Biochemist: The target is an LpdD-like chaperone-like domain-containing protein from Veillonella: MNSYDEMKVKRYTYGVTPYCIQAIVTFVGQDISVTIGGGNRYHIGAVAIATPSESIINPGKTTITTSVMAVLGHKDDVLAKDAAIKLSRHFNTTVTVSVGVHVDDADILDIEKLLENSKLLVEQIIQN

The starting nanobody, numbered sequentially, is: QVQLVESGGGLVQAGGSLRLSCAASGRTFSVYSGGWFRQAPGKEREFVAVVGSFVGSTDYAHSVKGRFTISRDNAKNTVYLQMNSLKPEDTAVYYCAVWLEWGGRILPRYWGQGTQVTVSS

Structure prediction before any mutation:
Amino acid sequence: MNSYDEMKVKRYTYGVTPYCIQAIVTFVGQDISVTIGGGNRYHIGAVAIATPSESIINPGKTTITTSVMAVLGHKDDVLAKDAAIKLSRHFNTTVTVSVGVHVDDADILDIEKLLENSKLLVEQIIQN
Amino acid sequence: QVQLVESGGGLVQAGGSLRLSCAASGRTFSVYSGGWFRQAPGKEREFVAVVGSFVGSTDYAHSVKGRFTISRDNAKNTVYLQMNSLKPEDTAVYYCAVWLEWGGRILPRYWGQGTQVTVSS
């Protein structure tokens, strides 16, 4: 039972400064806790939890139940929610995602790059 | 800069169907939310439908739920609005919009020029 007593950690990085996105993935038994950070200011703007359950309306089909908490003035909630849903669906387990991605004075092109790199980082987690 | 071109509008009898298309150019569309809005003569522009970027979740104005379906095709950079069971009250200019949602802000939306939908009794 010693392997159940150990929380394993994996680290992921995608992109380059100032659009670099990093994730720390902690395995808590079968469940997964993910912290995503990036840009040039560290913070936590939102946290989401997602868990699979069998659909009551469509038996045999999986639905993903989610909850999201956002920090006032920080709006990483869409990324946190979407990453949690995607990872929970793929790994078929409970996933938490904490997100803080920020670039000072970001224009629309900066935001596009941050979102693109965040999506690709999540895909990297799925494939490794 | 993102440019949007709507198509598919026209004249249709009540109870009929139309499918609107909105083609986006020049950018990675897959990270944008997309939506449809409409403006009838003498009224303010109102929300019709939205589809999200990552997981593709949708939402609708109450007046169109069950009749309209929004969808997206990221390979073609296109947002669609399937409009069924059309009513004269659906007569409006329909505008496509795309935007990023970040930091609690809806960043400036990019708008199409609009396409006229006219539903006759």

Structural biologist: All structures and outcomes here come from prediction rather than measurement.

Biochemist: The first design is L100→D + G104→S, in the nanobody's CDR3. L100 rests against target I108, I111 and E112, while G104 grazes target K75. What happens?

Structural biologist: It scores below the starting sequence, our template, and cannot be placed reliably. Aspartate probably suits neither the isoleucines nor the acidic E112, though serine may contribute.

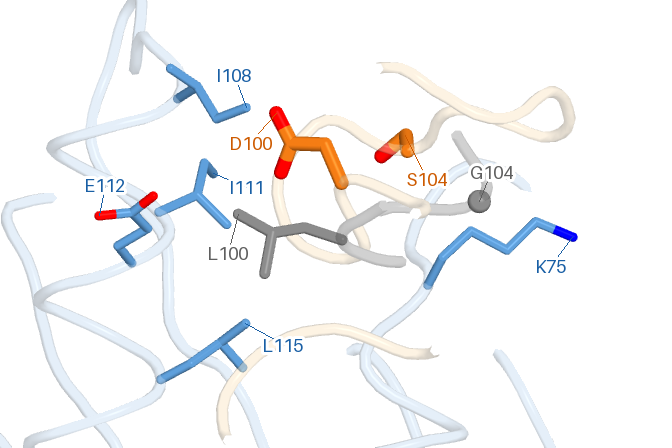
L100→D + G104→S on the earlier pose near target K75, I108, I111 and E112, with old side chains gray, new ones orange and target residues blue. The close-ups each come from a single predicted structure, whose polar contacts are dashed; the text goes by what most predictions agree on, which may be fewer bonds.

Biochemist: What about W102→V? That CDR3 tryptophan lies against target V101, I111 and L115.

Structural biologist: A predicted loss, with no dependable pose. Valine is hydrophobic too, but probably too short to cover that patch.

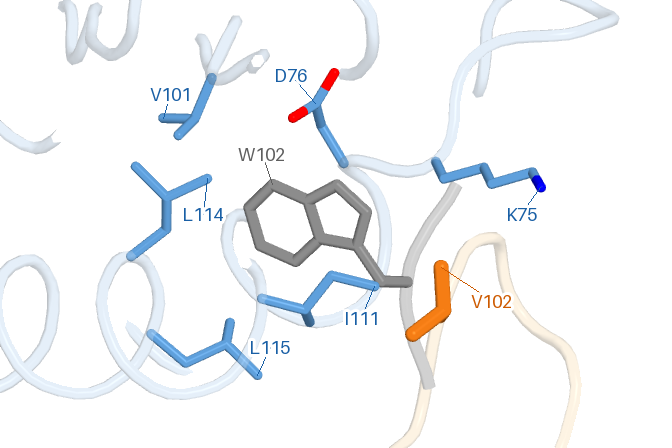
W102→V beside target V101, I111 and L115.

Biochemist: And W102→M, putting a longer, flexible chain at the same patch?

Structural biologist: It also scores below the template, and its placement is uncertain. Hydrophobicity alone seems insufficient here; a broad ring may matter.

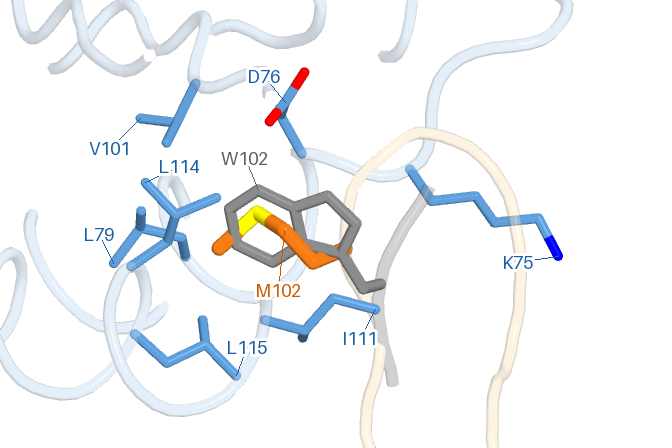
W102→M near target L79, V101, I111 and L115.

Biochemist: How does L100→Y fare, replacing the leucine against target I108, I111 and E112?

Structural biologist: It brings a predicted loss. The new contacts are unresolved, but a rigid phenol ring may fit this helix surface less well than leucine.

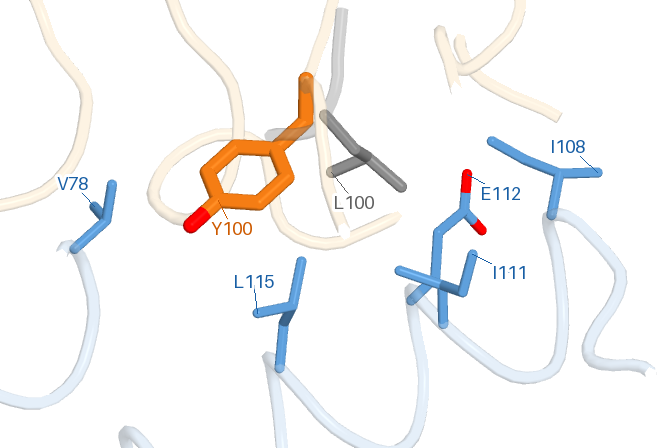
L100→Y beside target I108, I111 and E112.

Biochemist: Next is Y32→H + F54→I + G104→L. Y32 in CDR1 hydrogen-bonds to target E112, F54 in CDR2 contacts target L79, D82 and K119, and G104 skims target K75.

Structural biologist: This scores below the template, without a trustworthy pose. Shrinking both aromatics could sacrifice packing and a hydrogen bond, but the changes cannot be judged separately.

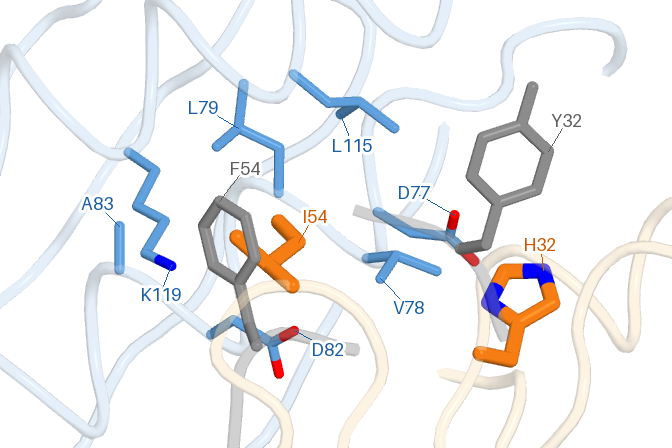
F54→I and Y32→H, with target L79, D82 and K119.

Biochemist: And V31→I + L100→F? V31 in CDR1 touches target L115 and E116, along the helix that L100 contacts.

Structural biologist: Another predicted loss, with the geometry unsettled. Both side chains grow, so crowding against that helix is plausible.

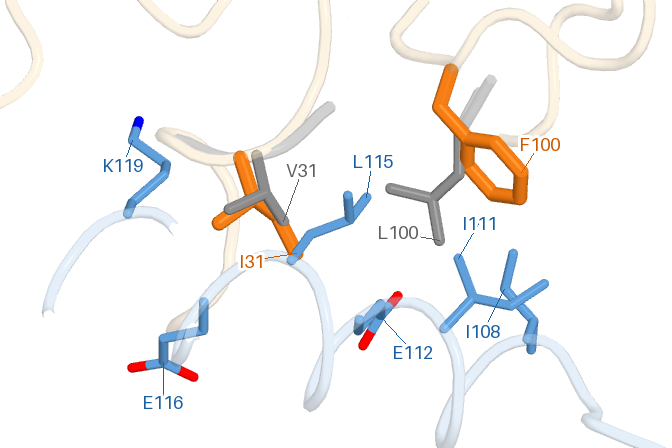
V31→I + L100→F near target I108, E112, L115 and E116.

Biochemist: What does S53→A do? This CDR2 serine has no consistent target contact.

Structural biologist: It scores above the template and replaces it. A53 makes a backbone hydrogen bond to target K119, V55 makes one to target D82, and F54 adds packing against target V78 and L115. Removing the hydroxyl may let the loop settle differently.

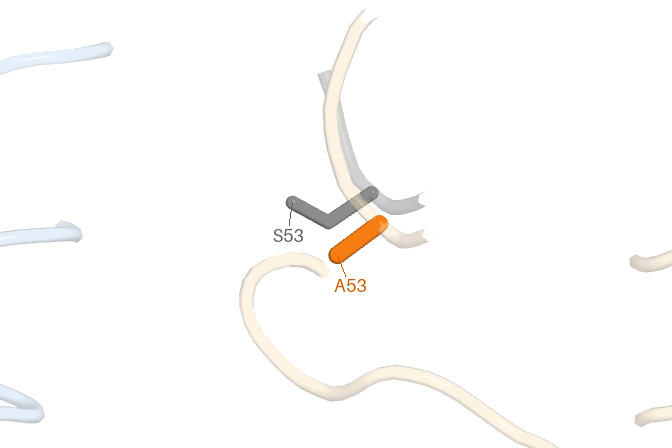
S53→A, with no target residue near enough to draw.

Biochemist: Then comes Y32→A, at the tyrosine that leans on target E112 and hydrogen-bonds to it.

Structural biologist: That gives a large predicted loss and no reliable placement. Alanine offers neither ring nor side-chain donor, suggesting that one or both matter beside this glutamate.

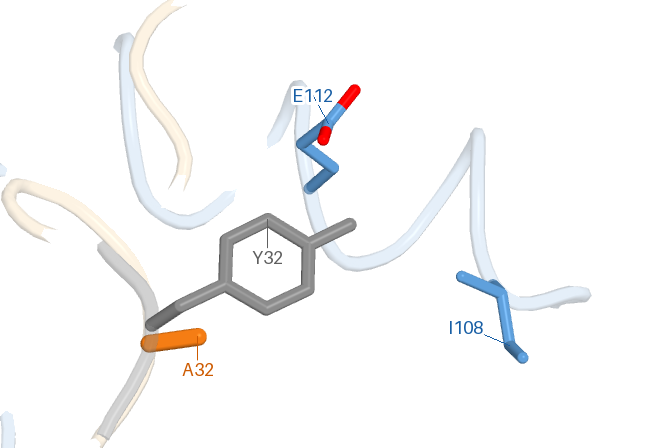
Y32→A on the earlier pose, beside target I108 and E112.

Biochemist: What about A53→G + V55→G + W102→F? A53 bonds to target K119, V55 contacts target D82 and I85, and W102 now meets target K75, I111 and L115.

Structural biologist: It scores far below the template, leaving the contacts uncertain. The glycines may loosen CDR2, and the smaller ring may add to the cost.

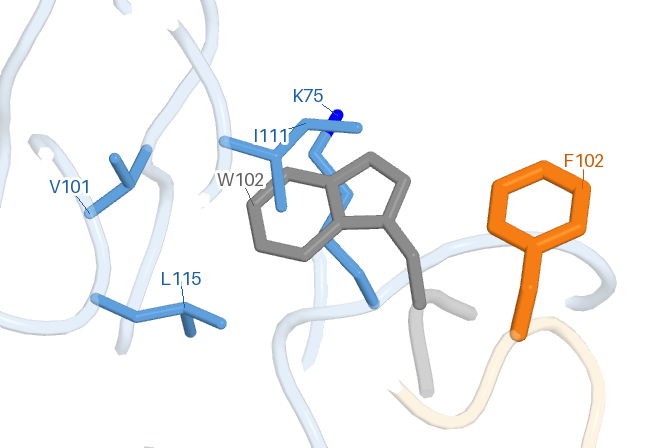
W102→F on the earlier pose, with target K75, V101, I111 and L115.

Biochemist: And G52→N, at a CDR2 glycine with no lasting target contact?

Structural biologist: A predicted gain, making this the template. N52 only brushes target D82, but F54 gains target A83 and K86, including a backbone hydrogen bond to K86. F54 leaves target V78 and L115, and V55 loses its bond to D82. The benefit probably comes indirectly, from repositioning the loop.

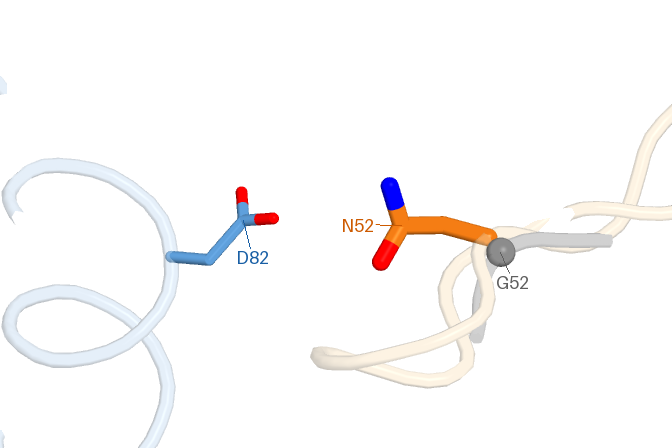
G52→N near target D82, with the old binder laid onto the new pose.

Biochemist: Next is V55→T + P108→G. V55 sits against target D82 and I85, and the binder's P108, in CDR3, against target I108.

Structural biologist: It scores above the template, and both changes carry forward. T55 keeps the same partners, while G108 hardly reaches I108. Threonine's hydroxyl and methyl may suit the mixed polar and hydrophobic site, or glycine may relax CDR3; the contacts don't settle it.

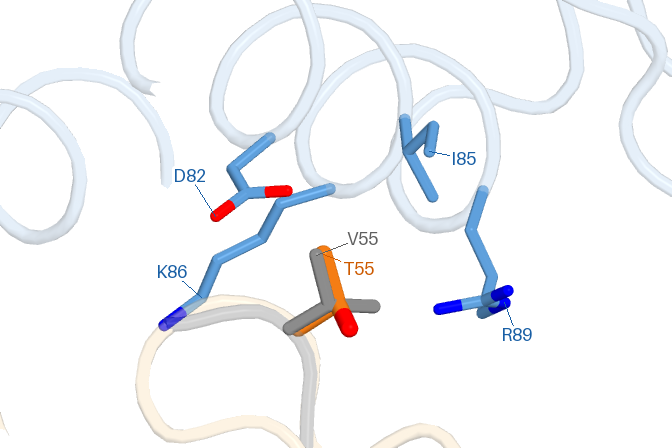
V55→T among target D82, I85, K86 and R89.

Biochemist: How about T55→G + E101→T + W102→F? T55 contacts target D82 and I85, E101 in CDR3 contacts target V78, and W102 covers target K75, I111 and L115.

Structural biologist: The predicted loss is large. G55 and T101 make only glancing contacts, and F102 keeps I111 and L115 but loses K75. Backbone hydrogen bonds from S30 and A53 to target K119, and from F54 to target K86, disappear. Trimming these side chains together seems to unsettle the wider interface.

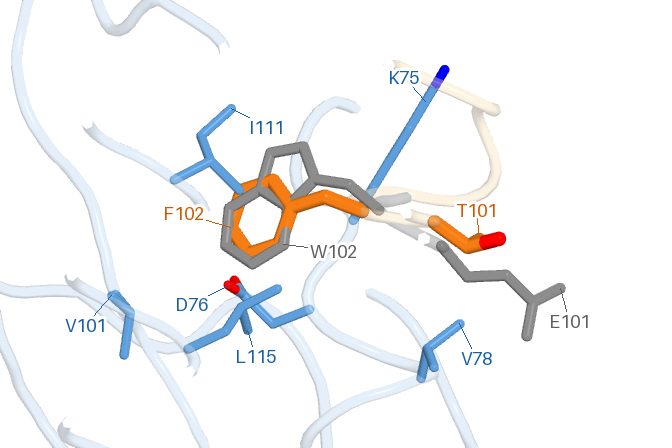
W102→F and E101→T near target K75, V78, I111 and L115.

Biochemist: And S57→D + W99→T + W102→Y? S57 in CDR2 grazes target R89, W99 in CDR3 has no regular target partner, and W102 sits as before.

Structural biologist: This scores above the template and takes its place. D57 forms a salt bridge with R89, and Y102 retains target K75, I111 and L115. T99 has no regular partner either, and L100 loses contact with target L115. The charge pair is a plausible explanation, but no change is isolated.

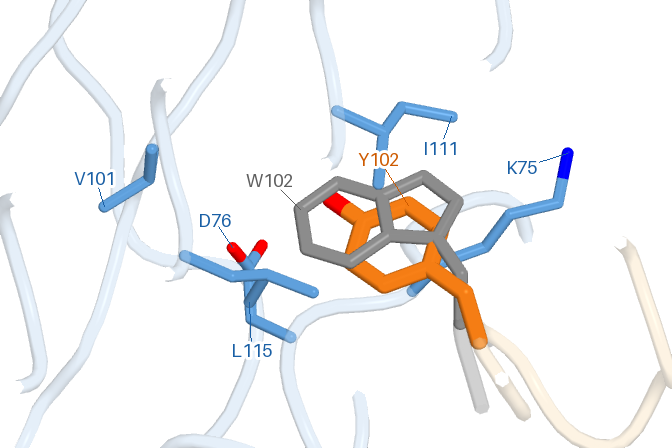
W102→Y beside target K75, I111 and L115.

Biochemist: What happens with T55→K + L107→I? T55 lies against target D82 and I85, and L107 in CDR3 against target I108 and I111.

Structural biologist: It falls far below the template. K55 ends up beside target K81, and I107 keeps only I111. S30 and A53 lose their bonds to target K119, and V31 leaves target E116. Repulsion between the lysines may combine with poorer CDR3 packing.

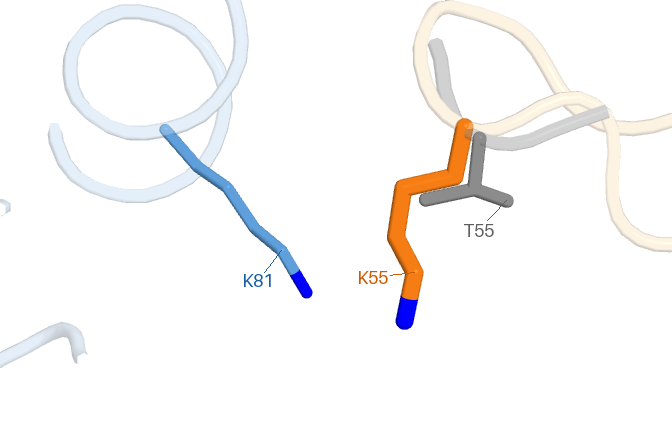
T55→K near target K81, with the old binder laid onto the new pose.

Biochemist: And G103→E? This CDR3 glycine lightly touches target K75 and D77.

Structural biologist: A large predicted loss. E103 rests against K75 without a salt bridge. Nearby D77 may repel it, or the loop may need a backbone shape that favors glycine.

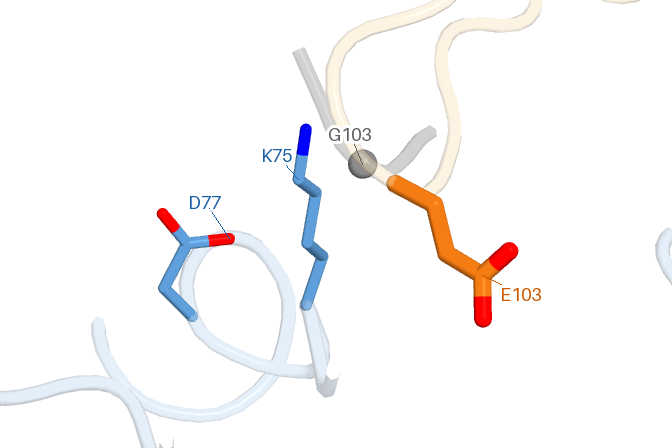
G103→E beside target K75 and D77.

Biochemist: Next is S30→V + L107→F. S30 in CDR1 hydrogen-bonds to target E116 and has a backbone bond to target K119; L107 contacts target I108 and I111.

Structural biologist: It scores far below the template. F107 keeps both isoleucines, but V30 loses both bonds and merely skims K119. The backbone bonds of A53 and F54 go too. The missing hydroxyl, the bulkier ring or both may shift the binder.

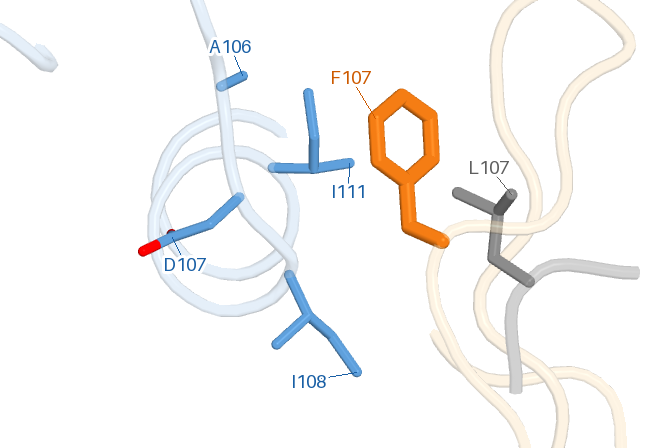
L107→F near target I108 and I111.

Biochemist: What about F54→H? The phenylalanine nestles among target L79, D82, A83, K86, S118, K119 and V122.

Structural biologist: That change alone gives a large predicted loss. H54 retains only D82 and K119, and the backbone bond to K86 is gone. A smaller, polar ring probably fills this partly hydrophobic space between helices poorly.

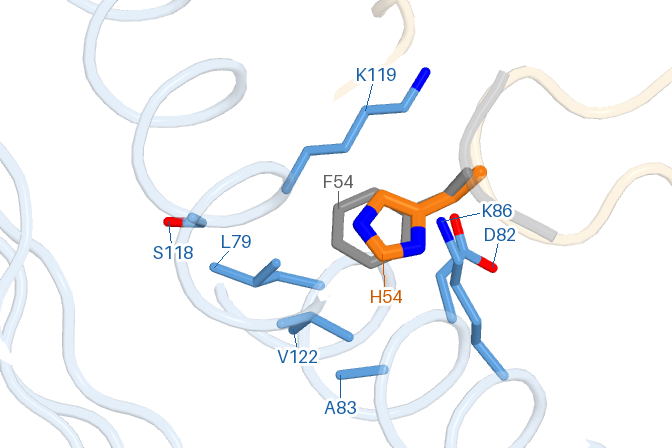
F54→H among target L79, D82, A83, K86, K119 and V122.

Biochemist: And Y32→W + D57→L? Y32 packs against and hydrogen-bonds to target E112, while D57 pairs with target R89.

Structural biologist: It scores about level with the template, which stays. W32 preserves both interactions, L57 trades the salt bridge for packing against target I85, and V31 adds target K119. The bridge therefore seems replaceable, at least in this combination.

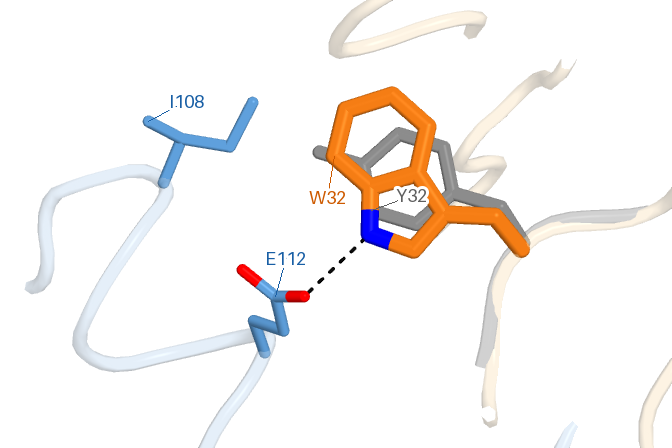
Y32→W beside target I108 and E112.

Biochemist: Which design is best overall?

Structural biologist: The one carrying G52→N + S53→A + V55→T + S57→D + W99→T + W102→Y + P108→G. It scores far above the start, with a confidently predicted interface: QVQLVESGGGLVQAGGSLRLSCAASGRTFSVYSGGWFRQAPGKEREFVAVVNAFTGDTDYAHSVKGRFTISRDNAKNTVYLQMNSLKPEDTAVYYCAVTLEYGGRILGRYWGQGTQVTVSS

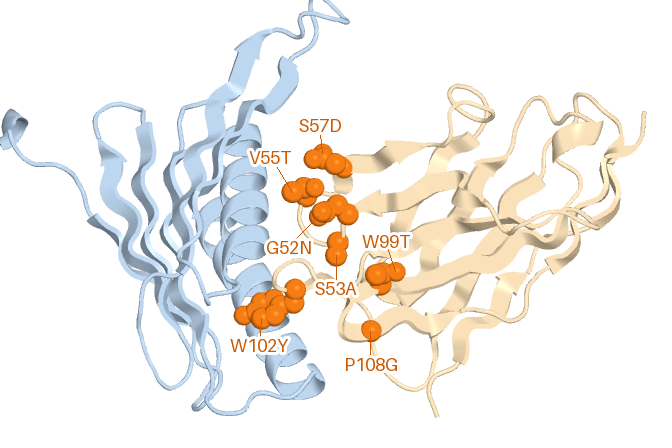
The final complex, with the target pale blue, the binder pale orange and side chains that differ from the start as orange spheres.

Biochemist: So what does this target want from a binder?

Structural biologist: The predictions favor aromatic anchors on its helices: F54 between target L79, A83 and V122, and tyrosine or tryptophan at binder position 102 against target K75, I111 and L115. Leucines at 100 and 107 cover the patch around target I108, while V31 meets target L115.

Around these, they favor polar partners: R27 and an aromatic hydrogen-bond donor at 32 for target E112, and S30 for target E116. In CDR2, N52 and A53 appear to position the backbone for bonds to target K86 and K119, while T55 fits target D82 and I85. Position 57 can offer aspartate to target R89, or possibly leucine to I85.

They disfavor alanine at 32, histidine at 54, tyrosine at 100, valine or methionine at 102, and glutamate in place of G103. Aspartate or phenylalanine at 100, glycine or lysine at 55, and phenylalanine at 102 also look unfavorable, though each appears only alongside other changes.